The target is a retrotransposon gag domain-containing protein from Bilateria, possibly a single domain of it.

Target sequence: QLSPPSILNLQGNLAENWRRFKHQFEIFLIASRIVEKTEKVQAMTFLHVAGPAALDVYNTFEWEGEEDKEELAQIMGKFERYCNPRKNVTYEQHLFNIRNQSPSELIGAYVTDLKLQAKSCEFGELCDSLICDRIVCGILNDQVRCRLLHESDLTQARAIDICRAAEVSDTQVK

Starting minibinder sequence: GLTFQEARMAILRASFAPGVTLDDFVREYNRIMRDNRFTPEDRRYFGILGIMRYLTLEEDLRRAAA

Here is the predicted structure of the unmutated complex.
Amino acid sequence: QLSPPSILNLQGNLAENWRRFKHQFEIFLIASRIVEKTEKVQAMTFLHVAGPAALDVYNTFEWEGEEDKEELAQIMGKFERYCNPRKNVTYEQHLFNIRNQSPSELIGAYVTDLKLQAKSCEFGELCDSLICDRIVCGILNDQVRCRLLHESDLTQARAIDICRAAEVSDTQVK
Amino acid sequence: GLTFQEARMAILRASFAPGVTLDDFVREYNRIMRDNRFTPEDRRYFGILGIMRYLTLEEDLRRAAA
Repeated sequence: QLSPPSILNLQGNLAENWRRFKHQFEIFLIASRIVEKTEKVQAMTFLHVAGPAALDVYNTFEWEGEEDKEELAQIMGKFERYCNPRKNVTYEQHLFNIRNQSPSELIGAYVTDLKLQAKSCEFGELCDSLICDRIVCGILNDQVRCRLLHESDLTQARAIDICRAAEVSDTQVK
Repeated sequence: GLTFQEARMAILRASFAPGVTLDDFVREYNRIMRDNRFTPEDRRYFGILGIMRYLTLEEDLRRAAA
């Protein structure tokens, strides 16, 4: 049963209303398979689900590039700033979700940067688990990833230990 | 049903299965979310994880196709 979230309430506590709507919309995006569609379709789906008041607000936004107005992450970032101008959590979470280990980046540096980025993401008590998941997703070494995926209750500390051990084995010279 | 940790690992594994497509991942993610009852807080986690995994898989597949 695939019901869209309730429309975005643009009265009262905007920051809280946005947070609740965003999380519901993220689940809906996958459940409805709209996540498989083009950016334009995803953007239009967001505006339709968010409702007519949100569309009126959307039409007041200023854009640096015309194409940005049809990118879901850009639209959601605008609503984040509109609803909570002190923070840009949506954009920071997006950056976190695409942060992969660079070719010459040591695991310590990668994990340190992930922890730093996560501070701006407001993950709360989920932070340690989400960092662990990002490590699994983002490390370069496929054999290490396979090892991590076979852990029955993978923790961040365990994931880091496994990654460090593999890195030491690979970097023996110098 | 699956526990939180079991569902978490299943979602992670689904996106790294050999030959996986975006459609395969979405189908498996939705099955996991449909077939199990999670608390509202756990569902928040899985929303974040789902988007993270989809974006990562999409990029990996685009890279592999180049």

All structures described here, and all gains, losses and neutral effects, are computed estimates rather than measurements.

## Mutant 1: R8H

Binder R8, in helix 1, forms a salt bridge with target D133 and a hydrogen bond to the backbone of target L154. The binder with R8H is predicted to fall far short of the template (the best design so far, here the starting one). No reliable bound structure emerges. Histidine, shorter and mostly uncharged, probably cannot replace these interactions.

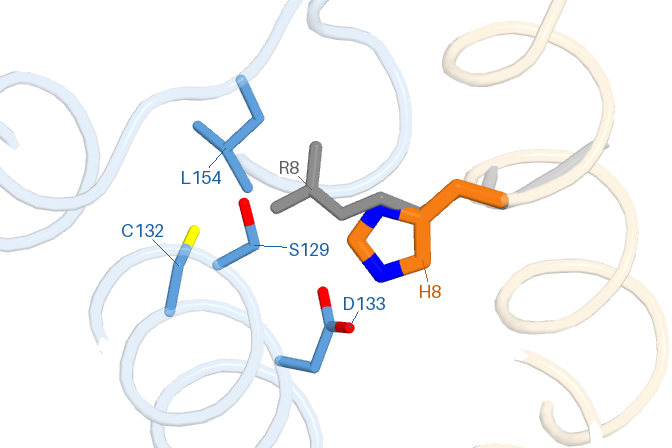
R8H overlaid on the template's pose near target D133 and L154, with the old side chain gray, the new one orange and target residues blue. These views use one predicted model apiece and draw its polar contacts as dashes; a bond that most other predictions lack is treated as absent in the text.

## Mutant 2: Y45I

Binder Y45, in helix 3, rests against target L126, S129 and L130 and hydrogen-bonds to target D133. With Y45I in place, the binder is expected to bind less well. Its placement becomes uncertain, likely because isoleucine lacks both the broad ring and the hydroxyl.

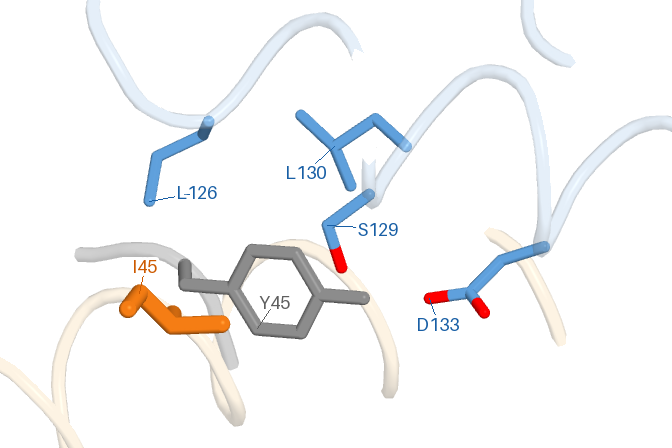
Y45I with target L126, S129, L130 and D133.

## Mutant 3: E41D

Binder E41, in helix 3, only grazes target L126. For the E41D mutant, the predicted strength of binding holds steady. The aspartate lies near the like-charged target E125, but this peripheral position seems to contribute little.

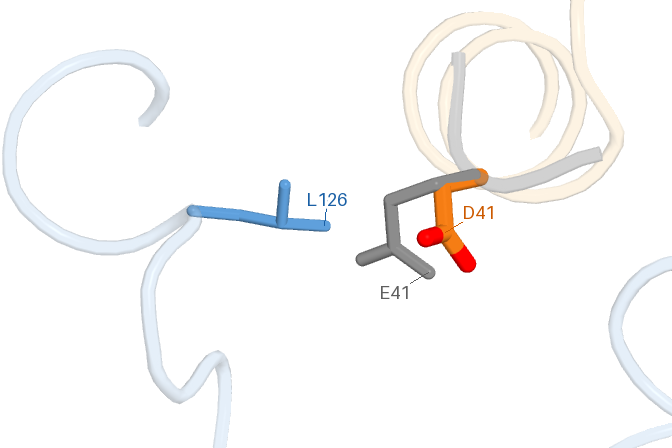
E41D beside target L126.

## Mutant 4: R44F

Binder R44, in helix 3, lies against target H23 and hydrogen-bonds to it and to the backbone of target E122. R44F is predicted to leave the binder about as able to bind. Phenylalanine contacts target R19 and H23, and binder Y45 gains a hydrogen bond to the target S129 backbone, which may offset the lost bonds.

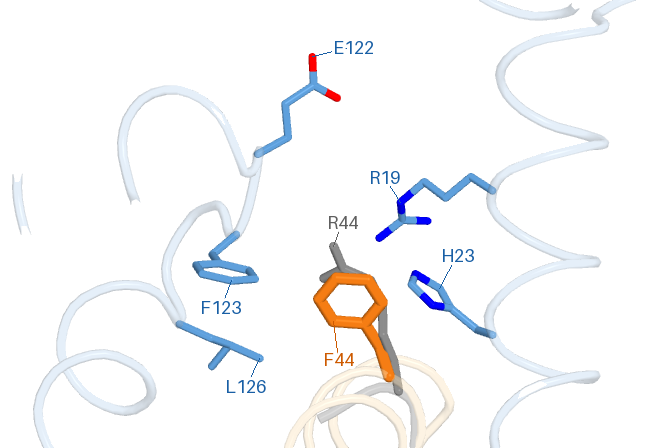
R44F with target R19, H23 and E122.

## Mutant 5: M52A

Binder M52, in helix 3, nestles among target F96, N97, D133 and R134. The binder with M52A is predicted to roughly match the template. Alanine touches only target N97, and binder R53 now lies near the like-charged target R134. The contacts do not explain why this costs so little.

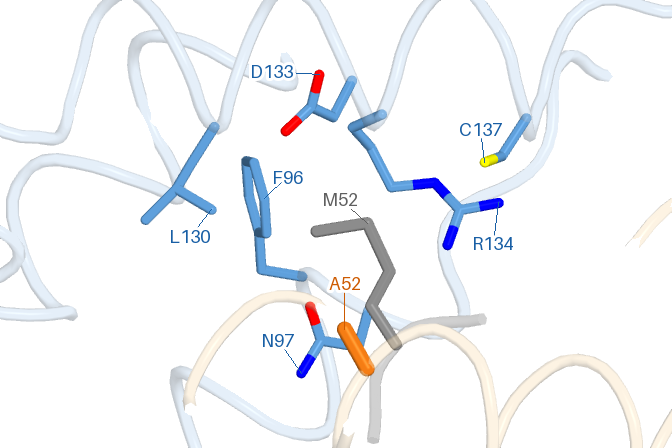
M52A with target F96, N97, D133 and R134.

## Mutant 6: G47D

Binder G47, in helix 3, brushes target E26 and I27. With G47D in place, modelled binding is about the same. Aspartate finds no lasting partner, and binder D23 and V26 in helix 2 lose touch with target R33. Losing the D23 salt bridge also removes its possible repulsion with target E36, so the effects may cancel.

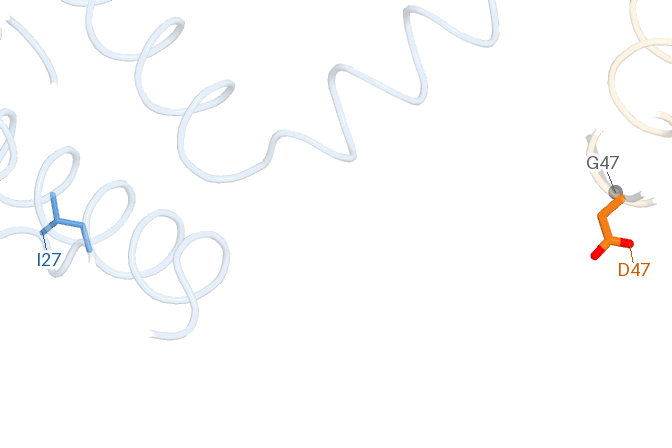
G47D beside target I27.

## Mutant 7: R44S

R44S shortens the binder arginine that bonds to target H23 and the E122 backbone. For this mutant, predicted binding strength persists. Serine still touches target H23 but makes neither bond, suggesting that those bonds are dispensable.

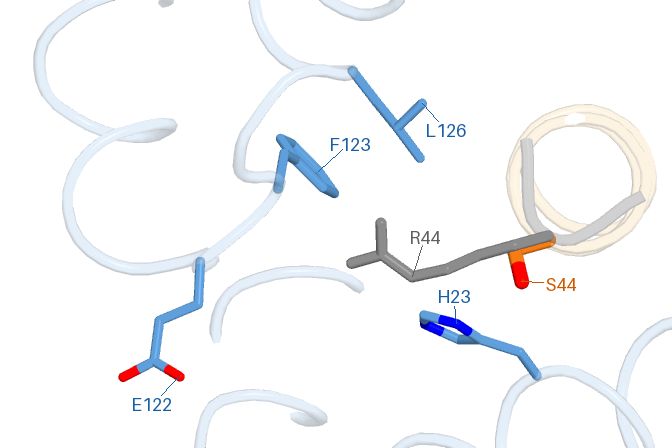
R44S with target H23 and E122.

## Mutant 8: Y54G

Binder Y54, in helix 3, leans on target V35 and E36 and hydrogen-bonds to the V35 backbone. Y54G is expected to leave the binder just as able to bind. Glycine makes no persistent contact and helix 2 again releases target R33, while binder T56 gains a hydrogen bond to the target N97 backbone. The target patch from R33 to E36 appears to matter little.

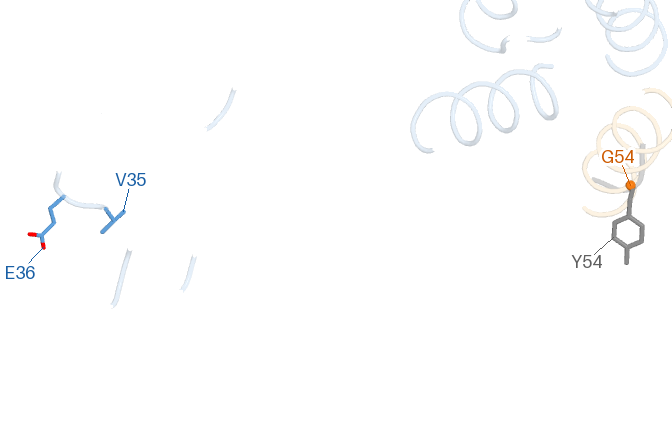
Y54G with target V35 and E36.

## Mutant 9: I51D

Binder I51, in helix 3, sits against target E26 and I30. The binder with I51D is predicted to outbind the template, and it becomes the new template. Aspartate has no stable target contact, helix 2 leaves target R33, and binder Y45 gains a hydrogen bond to the target S129 backbone. These same shifts accompany neutral mutants, so they do not account for the gain.

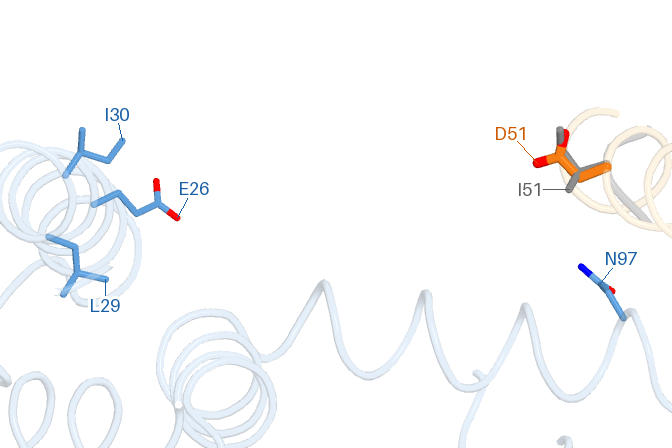
I51D with target E26, I30 and N97.

## Mutant 10: R8Y

R8Y puts an aromatic ring in place of the binder arginine that engages target D133 and L154. With it, the binder is predicted to bind far worse, and no dependable complex is obtained. Tyrosine can donate a hydrogen bond but cannot form the salt bridge, which is probably what this position needs.

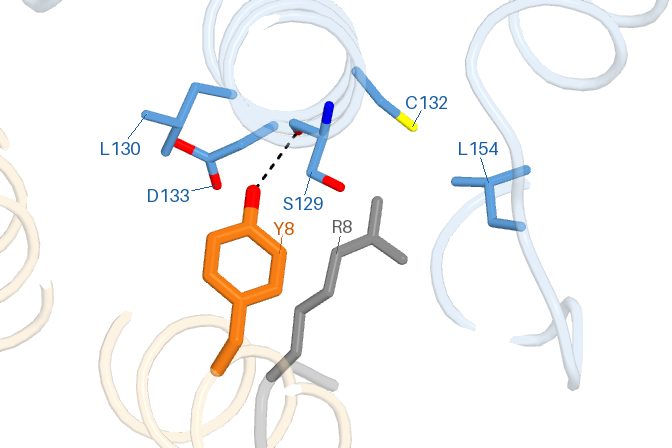
R8Y with target C132, D133 and L154.

## Mutant 11: L12Y

Binder L12, in helix 1, lies against target D133. For the L12Y mutant, computed binding strength drops sharply. The model cannot place the binder with confidence, perhaps because the larger ring crowds the surface around target D133.

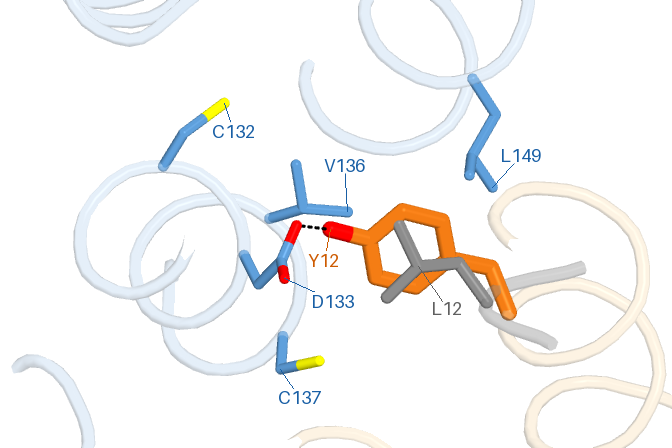
L12Y with target D133, V136, C137 and L149.

## Mutant 12: Q5E

Binder Q5, in helix 1, makes only glancing contact with target D153. Q5E is predicted to leave the binder better able to bind, and is carried forward with I51D. Glutamate holds no consistent contact. Binder M52 gains target L130, while binder L12 loses target D133 and binder T56 loses its hydrogen bond to target R134. This mixed exchange offers no clear explanation.

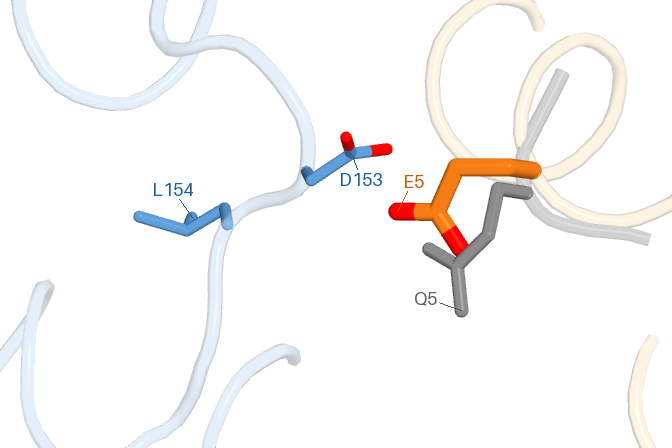
Q5E with target D153 and L154.

## Mutant 13: L49W

Binder L49, in helix 3, abuts target D133. The binder with L49W is predicted to underperform the template by a wide margin. No trustworthy binding mode is found. As with tyrosine at binder position 12, a large ring beside target D133 is probably too bulky.

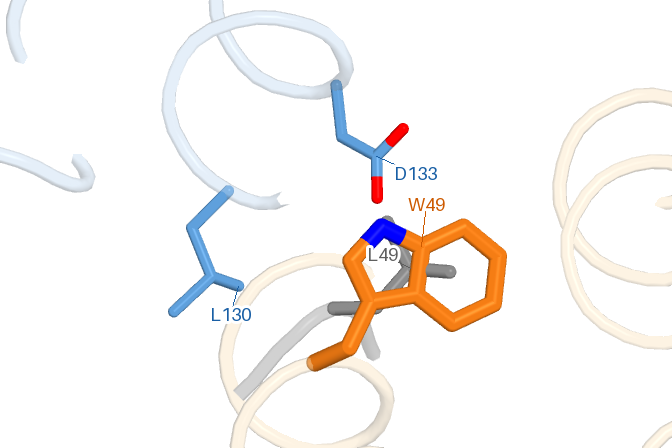
L49W with target L130 and D133.

## Mutant 14: R37P

Binder R37 lies in a loop, without sustained target contact. With R37P in place, the binder is expected to bind much worse. Proline makes no lasting contact either. Binder M52 loses target F96 and L130, and binder Y45 its bond to the target S129 backbone, although binder L12 and T56 regain their contacts. Proline's restricted backbone may distort the loop and displace helix 3.

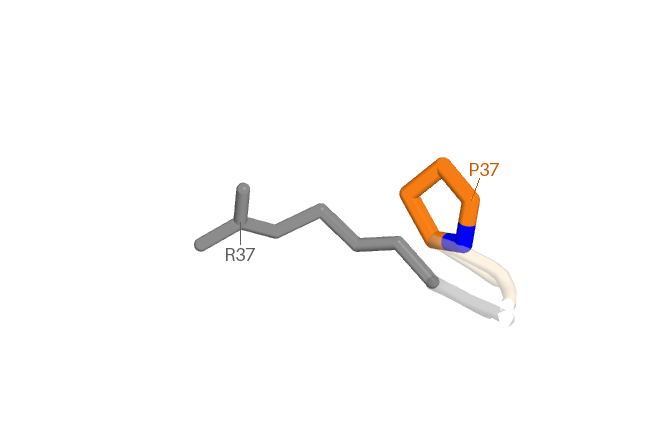
R37P, with no target residue close enough to be drawn.

## Mutant 15: S15A

Binder S15, in helix 1, has no regular target partner. For the S15A mutant, predicted binding strength grows, and the mutation joins the template. Alanine also stays clear of the target. Binder Y45 gains a hydrogen bond to the target L130 backbone, and binder F16 loses target L149. Alanine favors helices more than serine does, so it may stabilize helix 1.

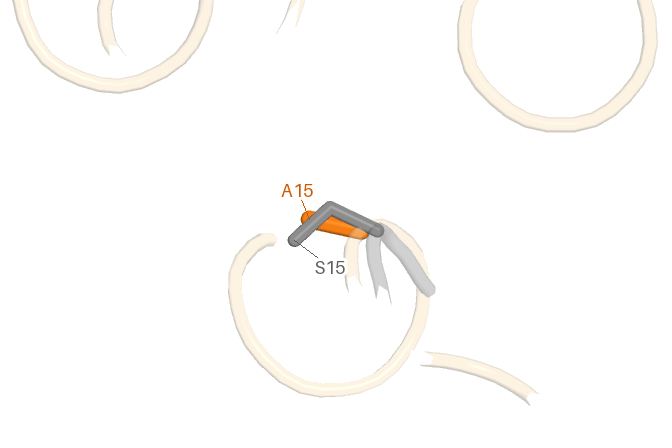
S15A, with no target residue in range.

## Mutant 16: M52S

Binder M52 now touches target F96, N97, L130, D133, R134 and C137. M52S is predicted to leave the binder far less able to bind. Serine retains target N97 and hydrogen-bonds to target R134, but the other contacts vanish, as do binder Y45's bonds to target S129 and L130. Because alanine is tolerated in the starting design, size alone is an incomplete explanation. A hydroxyl may suit this partly nonpolar site poorly, or the present template may depend more on methionine.

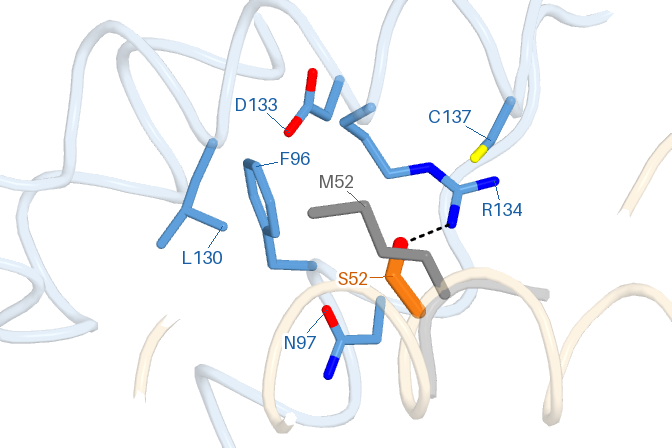
M52S with target F96, N97, L130, R134 and C137.

## Mutant 17: R53A

Binder R53, in helix 3, touches target C137 in the starting design but has no stable contact in the present template. The binder with R53A is predicted to outperform the template and replaces it. Alanine stays out of contact, while binder F16 regains target L149 and binder T56 its bond to target R134. Binder Y45 and M52 lose some contacts around target S129 and L130, and binder E5 nears the like-charged target D153. Removing a positive charge in the vicinity of target R134 may help.

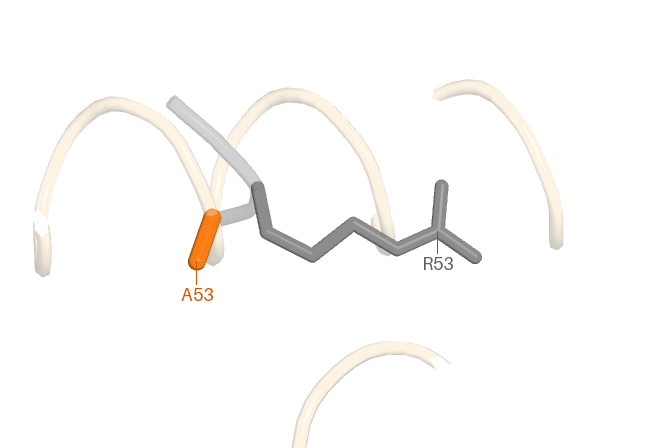
R53A, with no target residue near enough to show.

## Mutant 18: R44Y

Binder R44 now hydrogen-bonds only to the target E122 backbone. With R44Y in place, modelled binding is essentially unchanged. Tyrosine settles against target L126, and binder Y45 recovers its bond to the target L130 backbone. Together with the phenylalanine and serine results, this suggests a permissive position.

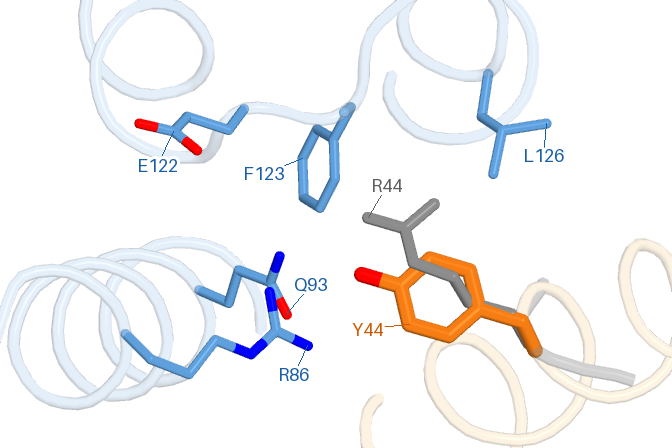
R44Y with target E122, F123 and L126.

## Mutant 19: R8I

Binder R8 lies against target D133 and keeps both its salt bridge there and its bond to the target L154 backbone. For the R8I mutant, predicted binding strength falls steeply, and no reliable pose remains. Isoleucine's side chain can make neither bond. Like histidine and tyrosine, it probably lacks the required combination of reach and positive charge.

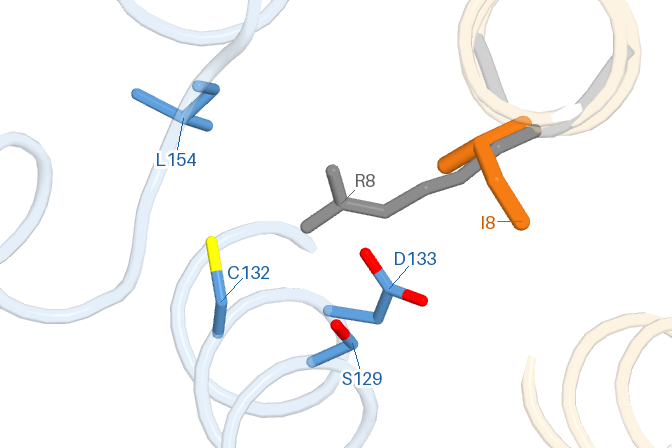
R8I overlaid on the template's pose near target D133 and L154.

## Final design and target preferences

The best design carries Q5E+S15A+I51D+R53A. It is predicted to bind far better than the starting design, with a confidently modelled interface. None of the new side chains makes a steady favorable contact with the target, so their benefit is probably indirect.

Final sequence: GLTFEEARMAILRAAFAPGVTLDDFVREYNRIMRDNRFTPEDRRYFGILGDMAYLTLEEDLRRAAA

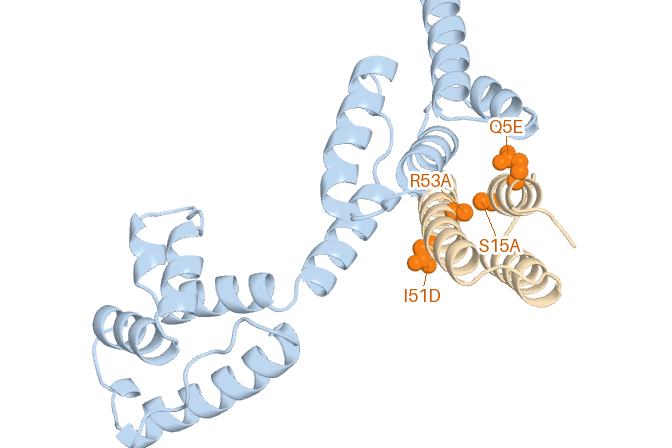
The final complex, with the target pale blue, the binder pale orange and side chains that differ from the start as orange spheres.

The predictions favor an interface built from binder helices 1 and 3 and centered on target D133. They call for arginine at binder position 8 to pair with that aspartate, and tyrosine at 45 to hydrogen-bond to it while covering target L126, S129 and L130. Leucine suits the flanking binder positions 12 and 49. Methionine at 52 spans target F96, N97, R134 and C137, although alanine is tolerated in the starting design.

Binder M9, R13 and F16 gather around target L149, binder I48 meets target F123 and L130, and binder T56 bonds to target R134, but these positions are untested. Binder position 44 accepts varied side chains, and the initial contacts with target R33 to E36 appear expendable. The predictions disfavor replacing binder R8 or Y45, placing large aromatic rings at 12 or 49, using serine at 52, and introducing proline at loop position 37.